Side-chain swaps in a nanobody against 6-carboxy-5,6,7,8-tetrahydropterin synthase

The target was bacterial 6-carboxy-5,6,7,8-tetrahydropterin synthase.

Target sequence: MYVRGEKMKVKIGKEFVWQMSHRLPFHKGLCSNIHGHTYKLRVSIVGEPDENGFLIDFYELMSAVQPIIDQLDHSFVVDSNDTEVIEFLRKNNFRYVIIPSTTTSENLAFWIANQIVEKFQKYPNLEKLIVRFYETFDSFAEVELPLR

Starting nanobody: QVQLQESGGGLVQAGGSLRLSCAASGRLFSLMPMGWYRQAPGKEREFVATINIDGDTNYADSVKGRFTISRDNAKNTVYLQMNSLKPEDTAVYYCAATTLYNPRLERPKESDYLYWGQGTQVTVSS

Predicted complex (target, then binder):
């Protein structure tokens, strides 16, 4: 689809919500304590609609993302360097996910984007993946990754 | 970021042996359950073996007694020793790793593996 001789670019997205615990052991304030959030993630893709008018089906978008959300839901996300919490989680047989960084919103947004980006690369009409990660209702970190 | 690279595949006669290796990059290896999966042409990928961070193993029934999974944390490598190979073992073998833990499961589900290698071909001739 073209407007004034240029192809139209469209964005579609879906939001995901889950509950997860973490801590920031280096933090000078309350975030150094173990605590939880109801997180929200907005996953958006940008591209040119195909001959049927789709970027992709919303079911395909959901299927690409929901599995990582399901794995994070009701887990403790923990920095690989936070060995004291890792030991606690293992000793008590709790559900967890270890990441190679601190569990800041910036790092979690980046980590999630990297877990899902490959699932979108197979669609030739998609150009960009945008992952917006909300720790609270009004605070977010956002990562953009090229698909082409 | 974790990258996995399989090696050791090839062509072998029935009854023979191969040893697959999977080298992992990065510093998370000792925190990761590791597994082997395989996919024959036209079939779905299937579980072969897994080893957790404590060294406990699980095997598919079709390979029990013939295959052994092991790990070497100093080399960031997991191995699959395959003995008494059969033509039915012909497949692409994939190494997989995760840092997810689900206490309700004895081993990670295939969907719980976050990192996958590109695979190595094993062909067993009759």
């Amino acid at each position: 689809m073209y407007v004034r001789g240029e192809k139209m670019k469209v964005k579609i997205g879906k939001e995901f919500v889950w509950q997860m615990s973490h801590r920031l052991p280096f933090h000078k304030g309350l975030c150094s304590n173990i605590h939880g959030h109801t997180y929200k993630l907005r996953v958006s893709i940008v591209g040119e609609p195909d001959e049927n008018g789709f970027l992709i089906d919303f079911y395909e978008l959901m299927s690409a993302v929901q599995p990582i959300i399901d794995q994070l839901d009701h887990s403790f996300v923990v920095d690989s360097n936070d060995t004291e919490v890792i030991e606690f989680l293992r000793k008590n047989n709790f559900r967890y996910v270890i990441i190679p960084s601190t569990t800041t919103s910036e790092n979690l947004a980046f980590w999630i984007a990297n877990q899902i980006v490959e699932k979108f690369q197979k669609y030739p009409n998609l150009e960009k993946l945008i992952v917006r990660f909300y720790e609270t209702f009004d605070s977010f970190a956002e990562v953009e990754l090229p698909l082409r | 970021q974790v990258q996995l690279q399989e090696s050791g595949g090839g062509l072998v006669q029935a009854g023979g042996s191969l040893r697959l290796s999977c080298a992992a990059s990065g510093r998370l290896f000792s925190l990761m359950p590791m597994g082997w999966y395989r996919q024959a042409p036209g079939k779905e990928r299937e579980f072969v073996a897994t080893i957790n961070i404590d060294g406990d193993t699980n095997y598919a029934d079709s390979v029990k007694g013939r295959f052994t999974i092991s790990r070497d944390n100093a080399k960031n490598t997991v191995y699959l020793q395959m003995n008494s190979l059969k033509p039915e073992d012909t497949a692409v073998y994939y190494c997989a790793a995760t840092t997810l833990y689900n206490p309700r499961l004895e081993r990670p589900k295939e969907s719980d593996y976050l990192y996958w290698g590109q695979g190595t071909q094993v062909t067993v001739s009759s």

Every structure and every change in binding described here was predicted by computation, not measured.

The first candidate, S111H in the binder's CDR3 (numbered sequentially along the chain), was predicted to be harmless, finishing level with the starting design. Serine and histidine both hydrogen-bonded to the target's Gln71 through their backbone, which probably explains why the side chain mattered so little. The starting design remained the current lead.

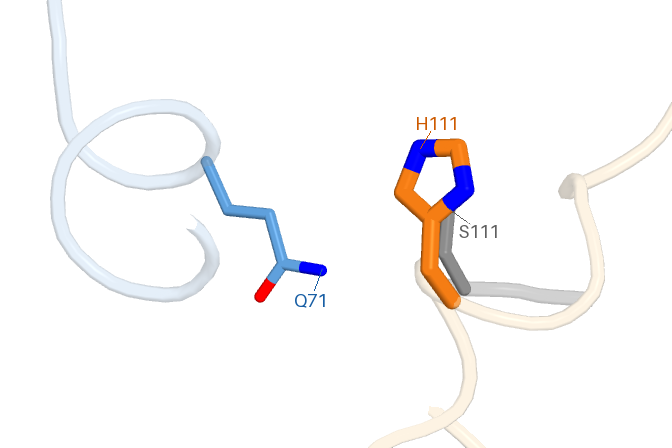
S111H beside target Gln71, with the old side chain in gray, the new one in orange and target residues in blue. Each close-up shows one of several predicted models, with close polar atoms joined by dashes; only those that persist from model to model count as bonds in the text.

Combining D54G in CDR2 with Y101S and Y115R in CDR3 gave a candidate that underperformed badly in silico. In the lead, Asp54 formed a salt bridge with target Arg90, Tyr101 lay against target Asn93, Phe94 and Tyr96, and Tyr115 grazed target Trp111 and Gln115. The variant could not be placed reliably on the target. Losing a charge pair and a well-seated ring was plausibly costly, but the blame could not be divided among the three swaps.

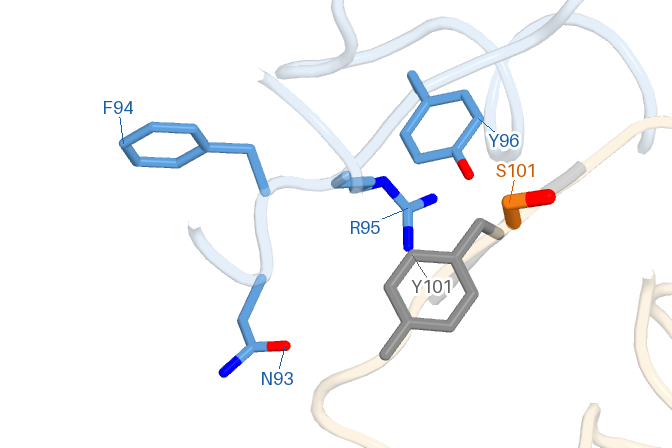
Y101S with target Asn93, Phe94, Arg95 and Tyr96.

N102H, in CDR3, was predicted to be very harmful. Asn102 had only brushed the target's Arg95, yet with histidine no dependable binding arrangement emerged. So faint a contact does not explain so large a loss, though the ring may have disturbed the loop.

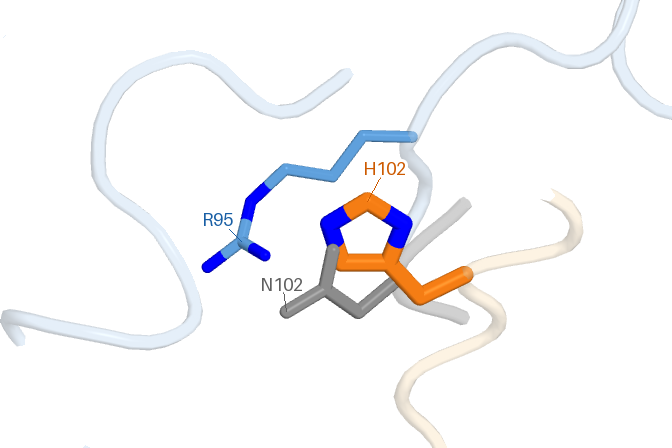
N102H next to target Arg95.

With D112F, also in CDR3, the nanobody was expected to be a much weaker binder. Asp112 had scarcely reached target Gln71, whereas phenylalanine rested against Asp70 and Gln71 and made a backbone hydrogen bond to the latter. Other contacts appeared along the loop, but the binder's Leu100 lost target Val97, and its Tyr101 stopped packing against target Asn93 and Phe94. The new ring apparently gained its place by pulling CDR3 off more valuable surface.

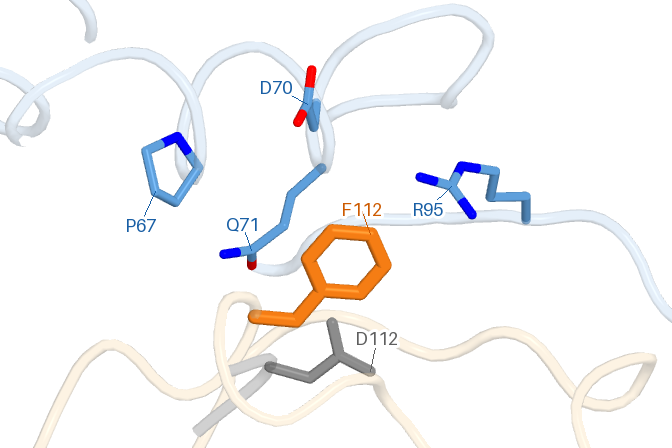
D112F with target Pro67, Asp70, Gln71 and Arg95.

L114F, near the end of CDR3, outperformed the current lead in silico. Leucine had leaned on the target's Trp111 alone, while phenylalanine also reached Ile68, Val97 and Gln115. The larger, flat side chain seemed to span a mostly hydrophobic patch that leucine covered only in part. This swap was carried forward.

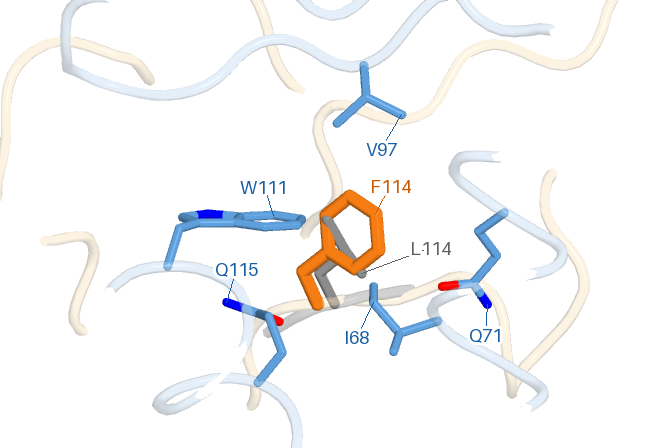
L114F among target Ile68, Gln71, Val97, Trp111 and Gln115.

The CDR3 swap P103L produced what was expected to be a far weaker binder. Pro103 had nestled against target Asn93, Phe94 and Arg95, and the leucine version yielded no trustworthy model of the complex. Proline restricts the backbone as well as offering a compact nonpolar surface, so it may have held a turn that leucine could not.

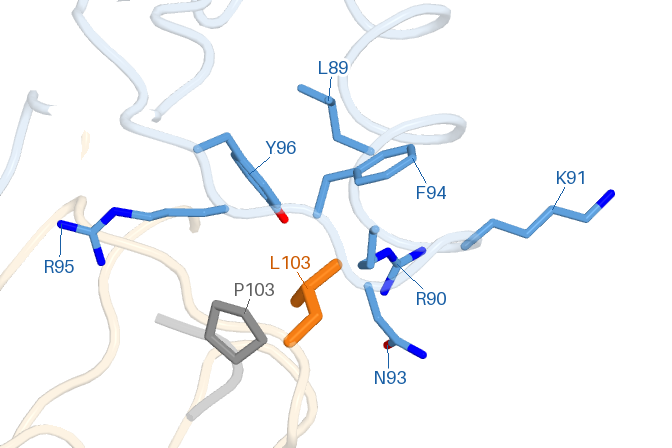
P103L beside the target stretch that includes Arg90, Asn93, Phe94 and Arg95.

Next came F114Y, which underperformed in silico. Tyrosine kept the contacts with target Ile68 and Trp111 and both touched and hydrogen-bonded to Gln71, but it gave up Val97 and Gln115. Accommodating the hydroxyl probably shifted the ring off part of the patch, at a cost the new bond did not repay. Phe114 stayed.

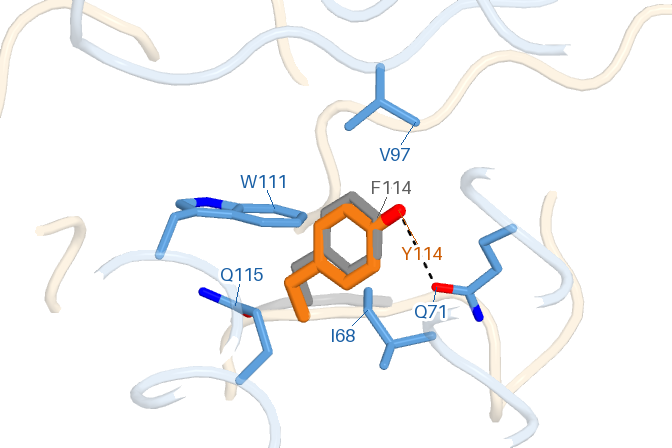
F114Y with target Ile68, Gln71, Val97, Trp111 and Gln115.

L100F, in CDR3, was predicted to be helpful. Leucine had contacted the target's Gln71 and Val97, and phenylalanine retained both while adding Arg95. An aromatic ring can lie favorably along an arginine side chain, which may account for the gain. The current lead now carried Phe100 and Phe114.

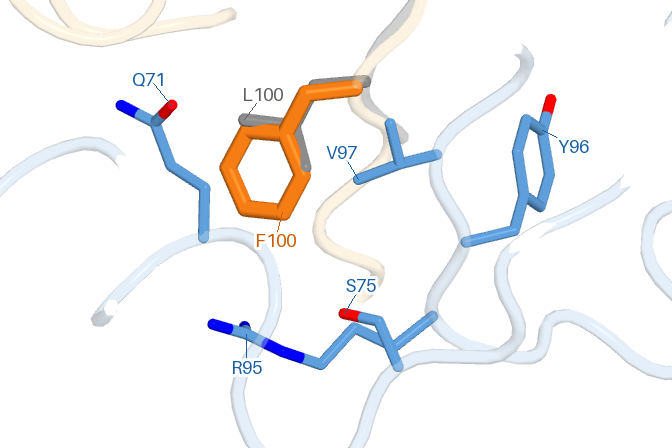
L100F among target Gln71, Ser75, Arg95, Tyr96 and Val97.

A candidate joining P33N in CDR1 with N102D and F114Q in CDR3 was expected to be a stronger binder. Position 33 had no consistent target contact before or after. Asp102 turned a glancing contact with target Arg95 into a salt bridge, although the binder's Arg104 now sat near that same positive charge. Phe114 had been touching target Ile68, Gln71, Val97 and Trp111; glutamine kept Trp111 and hydrogen-bonded to Gln71.

Elsewhere, the binder's Thr99 lost its backbone-to-backbone bond with target Ile98, and its Asp112 switched to bonding Gln71 through the backbone. The salt bridge is an attractive explanation, but none of these swaps was tested alone. All three passed into the current lead.

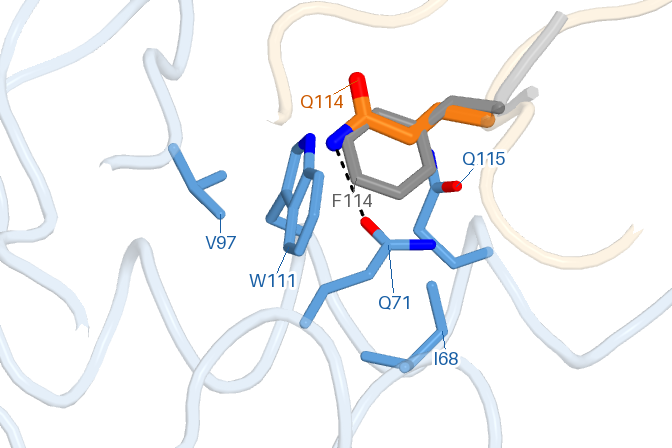
F114Q with target Ile68, Gln71, Val97, Trp111 and Gln115.

Y101K, P103H and D112S, made together in CDR3, were predicted to be severely harmful. Lys101 preserved the backbone bond and packing with target Tyr96 but lost tyrosine's hold on Asn93 and Phe94. His103 touched Asn93 and bonded to its backbone, without proline's contacts to Phe94 and Arg95. Ser112 lost the backbone bond to Gln71. Thinner coverage around target Phe94 was a likely cause, though no single swap could be held responsible.

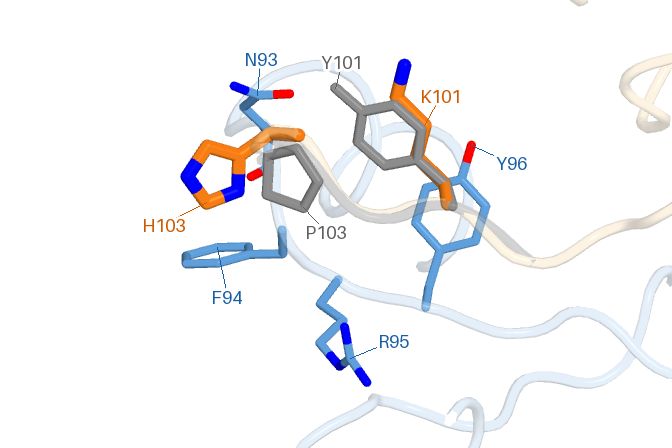
Y101K and P103H beside target Asn93, Phe94, Arg95 and Tyr96.

Q114L restored the original residue at that position and underperformed the current lead in silico. Leucine sat against target Gln71 and Trp111 but could not supply glutamine's hydrogen bond, and the return of the binder's Thr99 backbone bond to target Ile98 did not compensate. Leucine seemingly offered neither the polar contact of glutamine nor the reach of phenylalanine. Gln114 was retained.

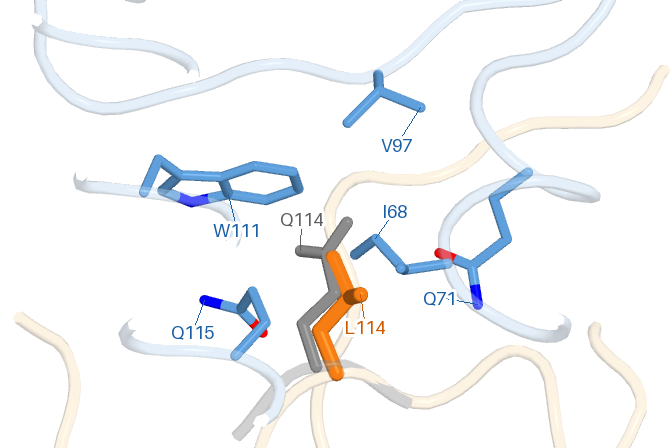
Q114L among target Ile68, Gln71, Val97, Trp111 and Gln115.

Predicted binding was essentially unchanged by S111N in CDR3. Ser111 only skimmed target Pro67 and Gln71 in this lead, while asparagine settled against Pro67 and made a backbone hydrogen bond to Gln71. These additions evidently counted for little, and the swap was not adopted.

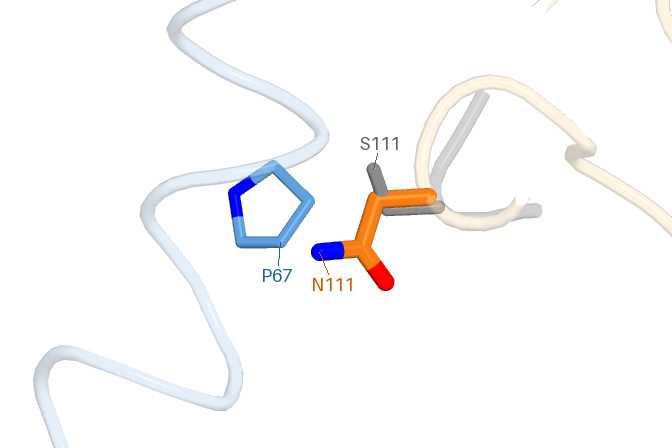
S111N next to target Pro67.

R104W, another CDR3 swap, was predicted to be harmless but no help. It removed the positive charge close to target Arg95, and the tryptophan found no lasting contact of its own. The repulsion may have been mild, or its relief offset by leaving a large ring without a partner. The lead kept Arg104.

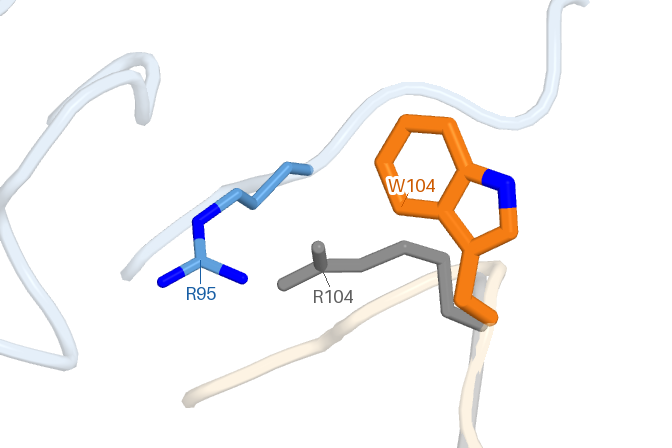
R104W with target Arg95.

After F100W, the nanobody was expected to be a weaker binder. Tryptophan touched the same target residues as phenylalanine, Gln71, Arg95 and Val97, and added a hydrogen bond to the Gln71 backbone, while the binder's Leu28 gained contact with target Ser80. The contacts do not account for the decline; perhaps the double ring fitted less comfortably.

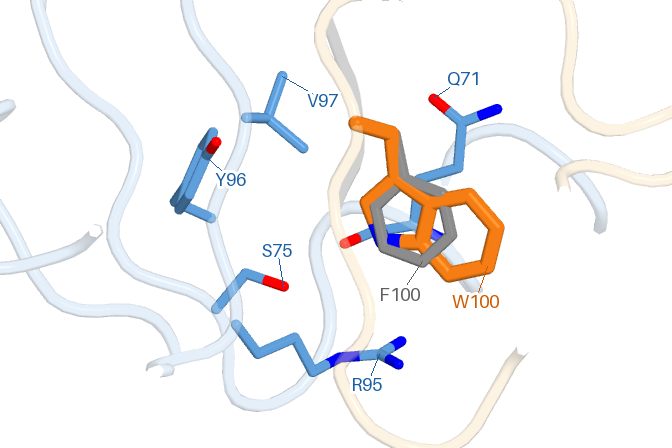
F100W among target Gln71, Ser75, Arg95, Tyr96 and Val97.

The CDR3 combination of F100S, Y101W and Y115W underperformed in silico. Ser100 reached target Gln71 but no longer Arg95 or Val97. Trp101 maintained the hydrogen bonds to Asn93 and Tyr96 but lost the packing against Asn93 and Phe94. Trp115 merely grazed target Gln115, where the lead's tyrosine had hydrogen-bonded to Trp111. Each swap surrendered something, so any of them could have contributed, despite added contacts from the binder's Thr99 and Asp102.

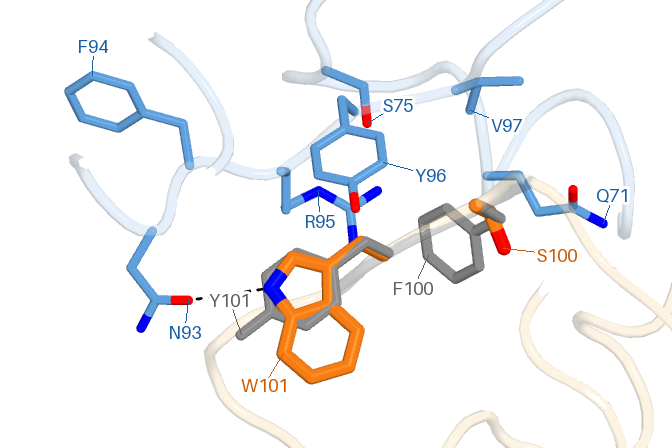
Y101W and F100S with target residues including Gln71, Asn93, Phe94, Arg95, Tyr96 and Val97.

F100P was predicted to be highly harmful. Proline still met target Gln71 and Val97 but not Arg95, and the binder's Gln114 came away from target Trp111. Beyond removing the aromatic ring, proline probably imposed an unsuitable backbone shape right beside Tyr101, whose backbone paired with the target strand.

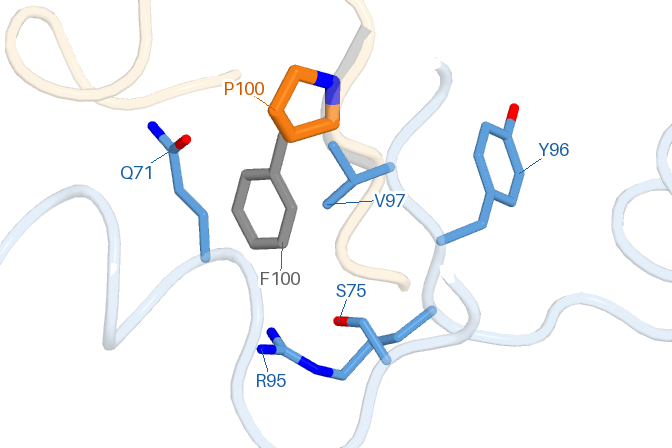
F100P with target Gln71, Ser75, Arg95, Tyr96 and Val97.

In CDR2, I53E performed on a par with the current lead in silico. Like isoleucine, glutamate lay against target Arg90, and it added a hydrogen bond to Tyr96, but it formed no salt bridge with the arginine. The cost of taking a carboxylate partly out of water may have cancelled the new bond. Ile53 stayed.

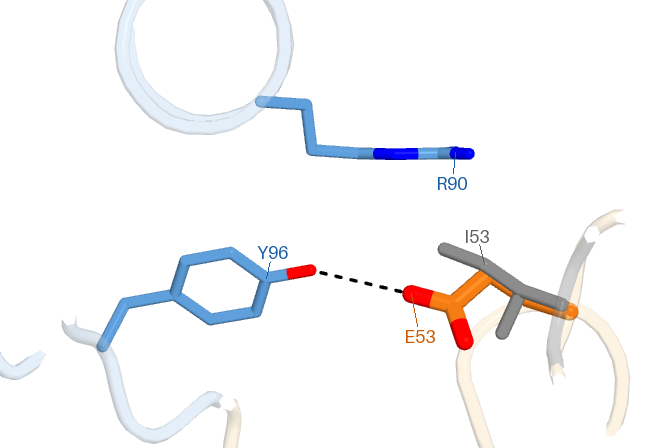
I53E beside target Arg90 and Tyr96.

R27Y, in CDR1, left the expected binding strength about where it was. Arg27 had only fleeting contact with target Ser80 and Asn81 in this lead, and tyrosine instead hydrogen-bonded to the backbone of target Pro100. That bond to a target loop appeared to bring no net benefit, so the lead was unchanged.

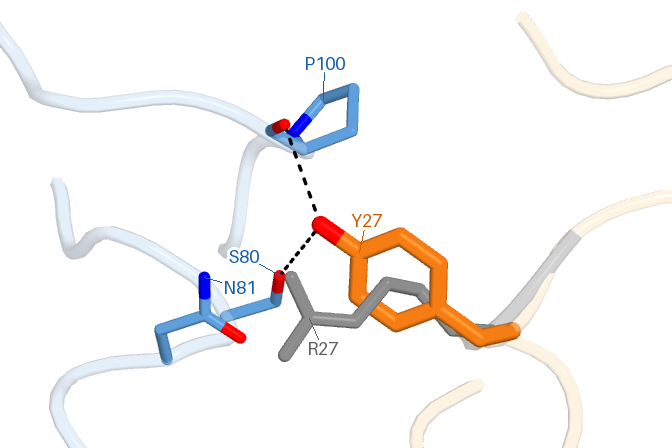
R27Y with target Ser80, Asn81 and Pro100.

The best design overall carried P33N, L100F, N102D and L114Q relative to the start. It was expected to be a much stronger binder than the starting nanobody, and its interface was modelled with confidence.

Final nanobody: QVQLQESGGGLVQAGGSLRLSCAASGRLFSLMNMGWYRQAPGKEREFVATINIDGDTNYADSVKGRFTISRDNAKNTVYLQMNSLKPEDTAVYYCAATTFYDPRLERPKESDYQYWGQGTQVTVSS

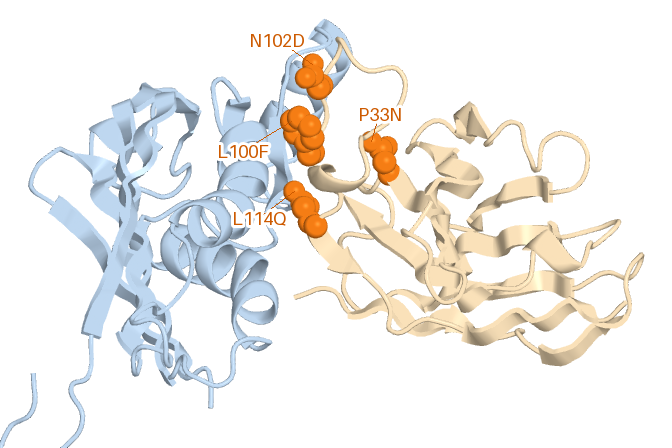
The whole final complex, with the target in pale blue, the binder in pale orange and the side chains that differ from the start as orange spheres.

Taken together, the predictions favored a CDR3 laid closely along target residues Asn93 to Ile98. At binder position 100 they preferred phenylalanine, spanning target Gln71, Arg95 and Val97, over leucine, tryptophan or proline. The best design kept Tyr101, which paired its backbone with target Tyr96 and covered Asn93 and Phe94, although its replacements were only tried alongside other swaps. It followed that with a small acidic residue at 102, facing target Arg95, and proline at 103; the support for Asp102 also came from a combined change. Around this core, the binder's Thr99 and Leu31 met target Ile98, and its Ile53 and Asp54 met target Arg90.

At binder position 114, next to target Trp111, the predictions favored either broad nonpolar coverage from phenylalanine or a flexible glutamine bonding to Gln71. Each beat leucine, but the two were never compared in isolation, and tyrosine showed that a bond to Gln71 did not guarantee a gain. Binder positions 27, 53, 104 and 111 tolerated the swaps tried without benefiting. The changes to avoid, by these predictions, were proline at 100, histidine at 102, leucine at 103, phenylalanine at 112 and, more generally, extra contacts gained at the expense of CDR3's fit against target Asn93, Phe94 and Arg95.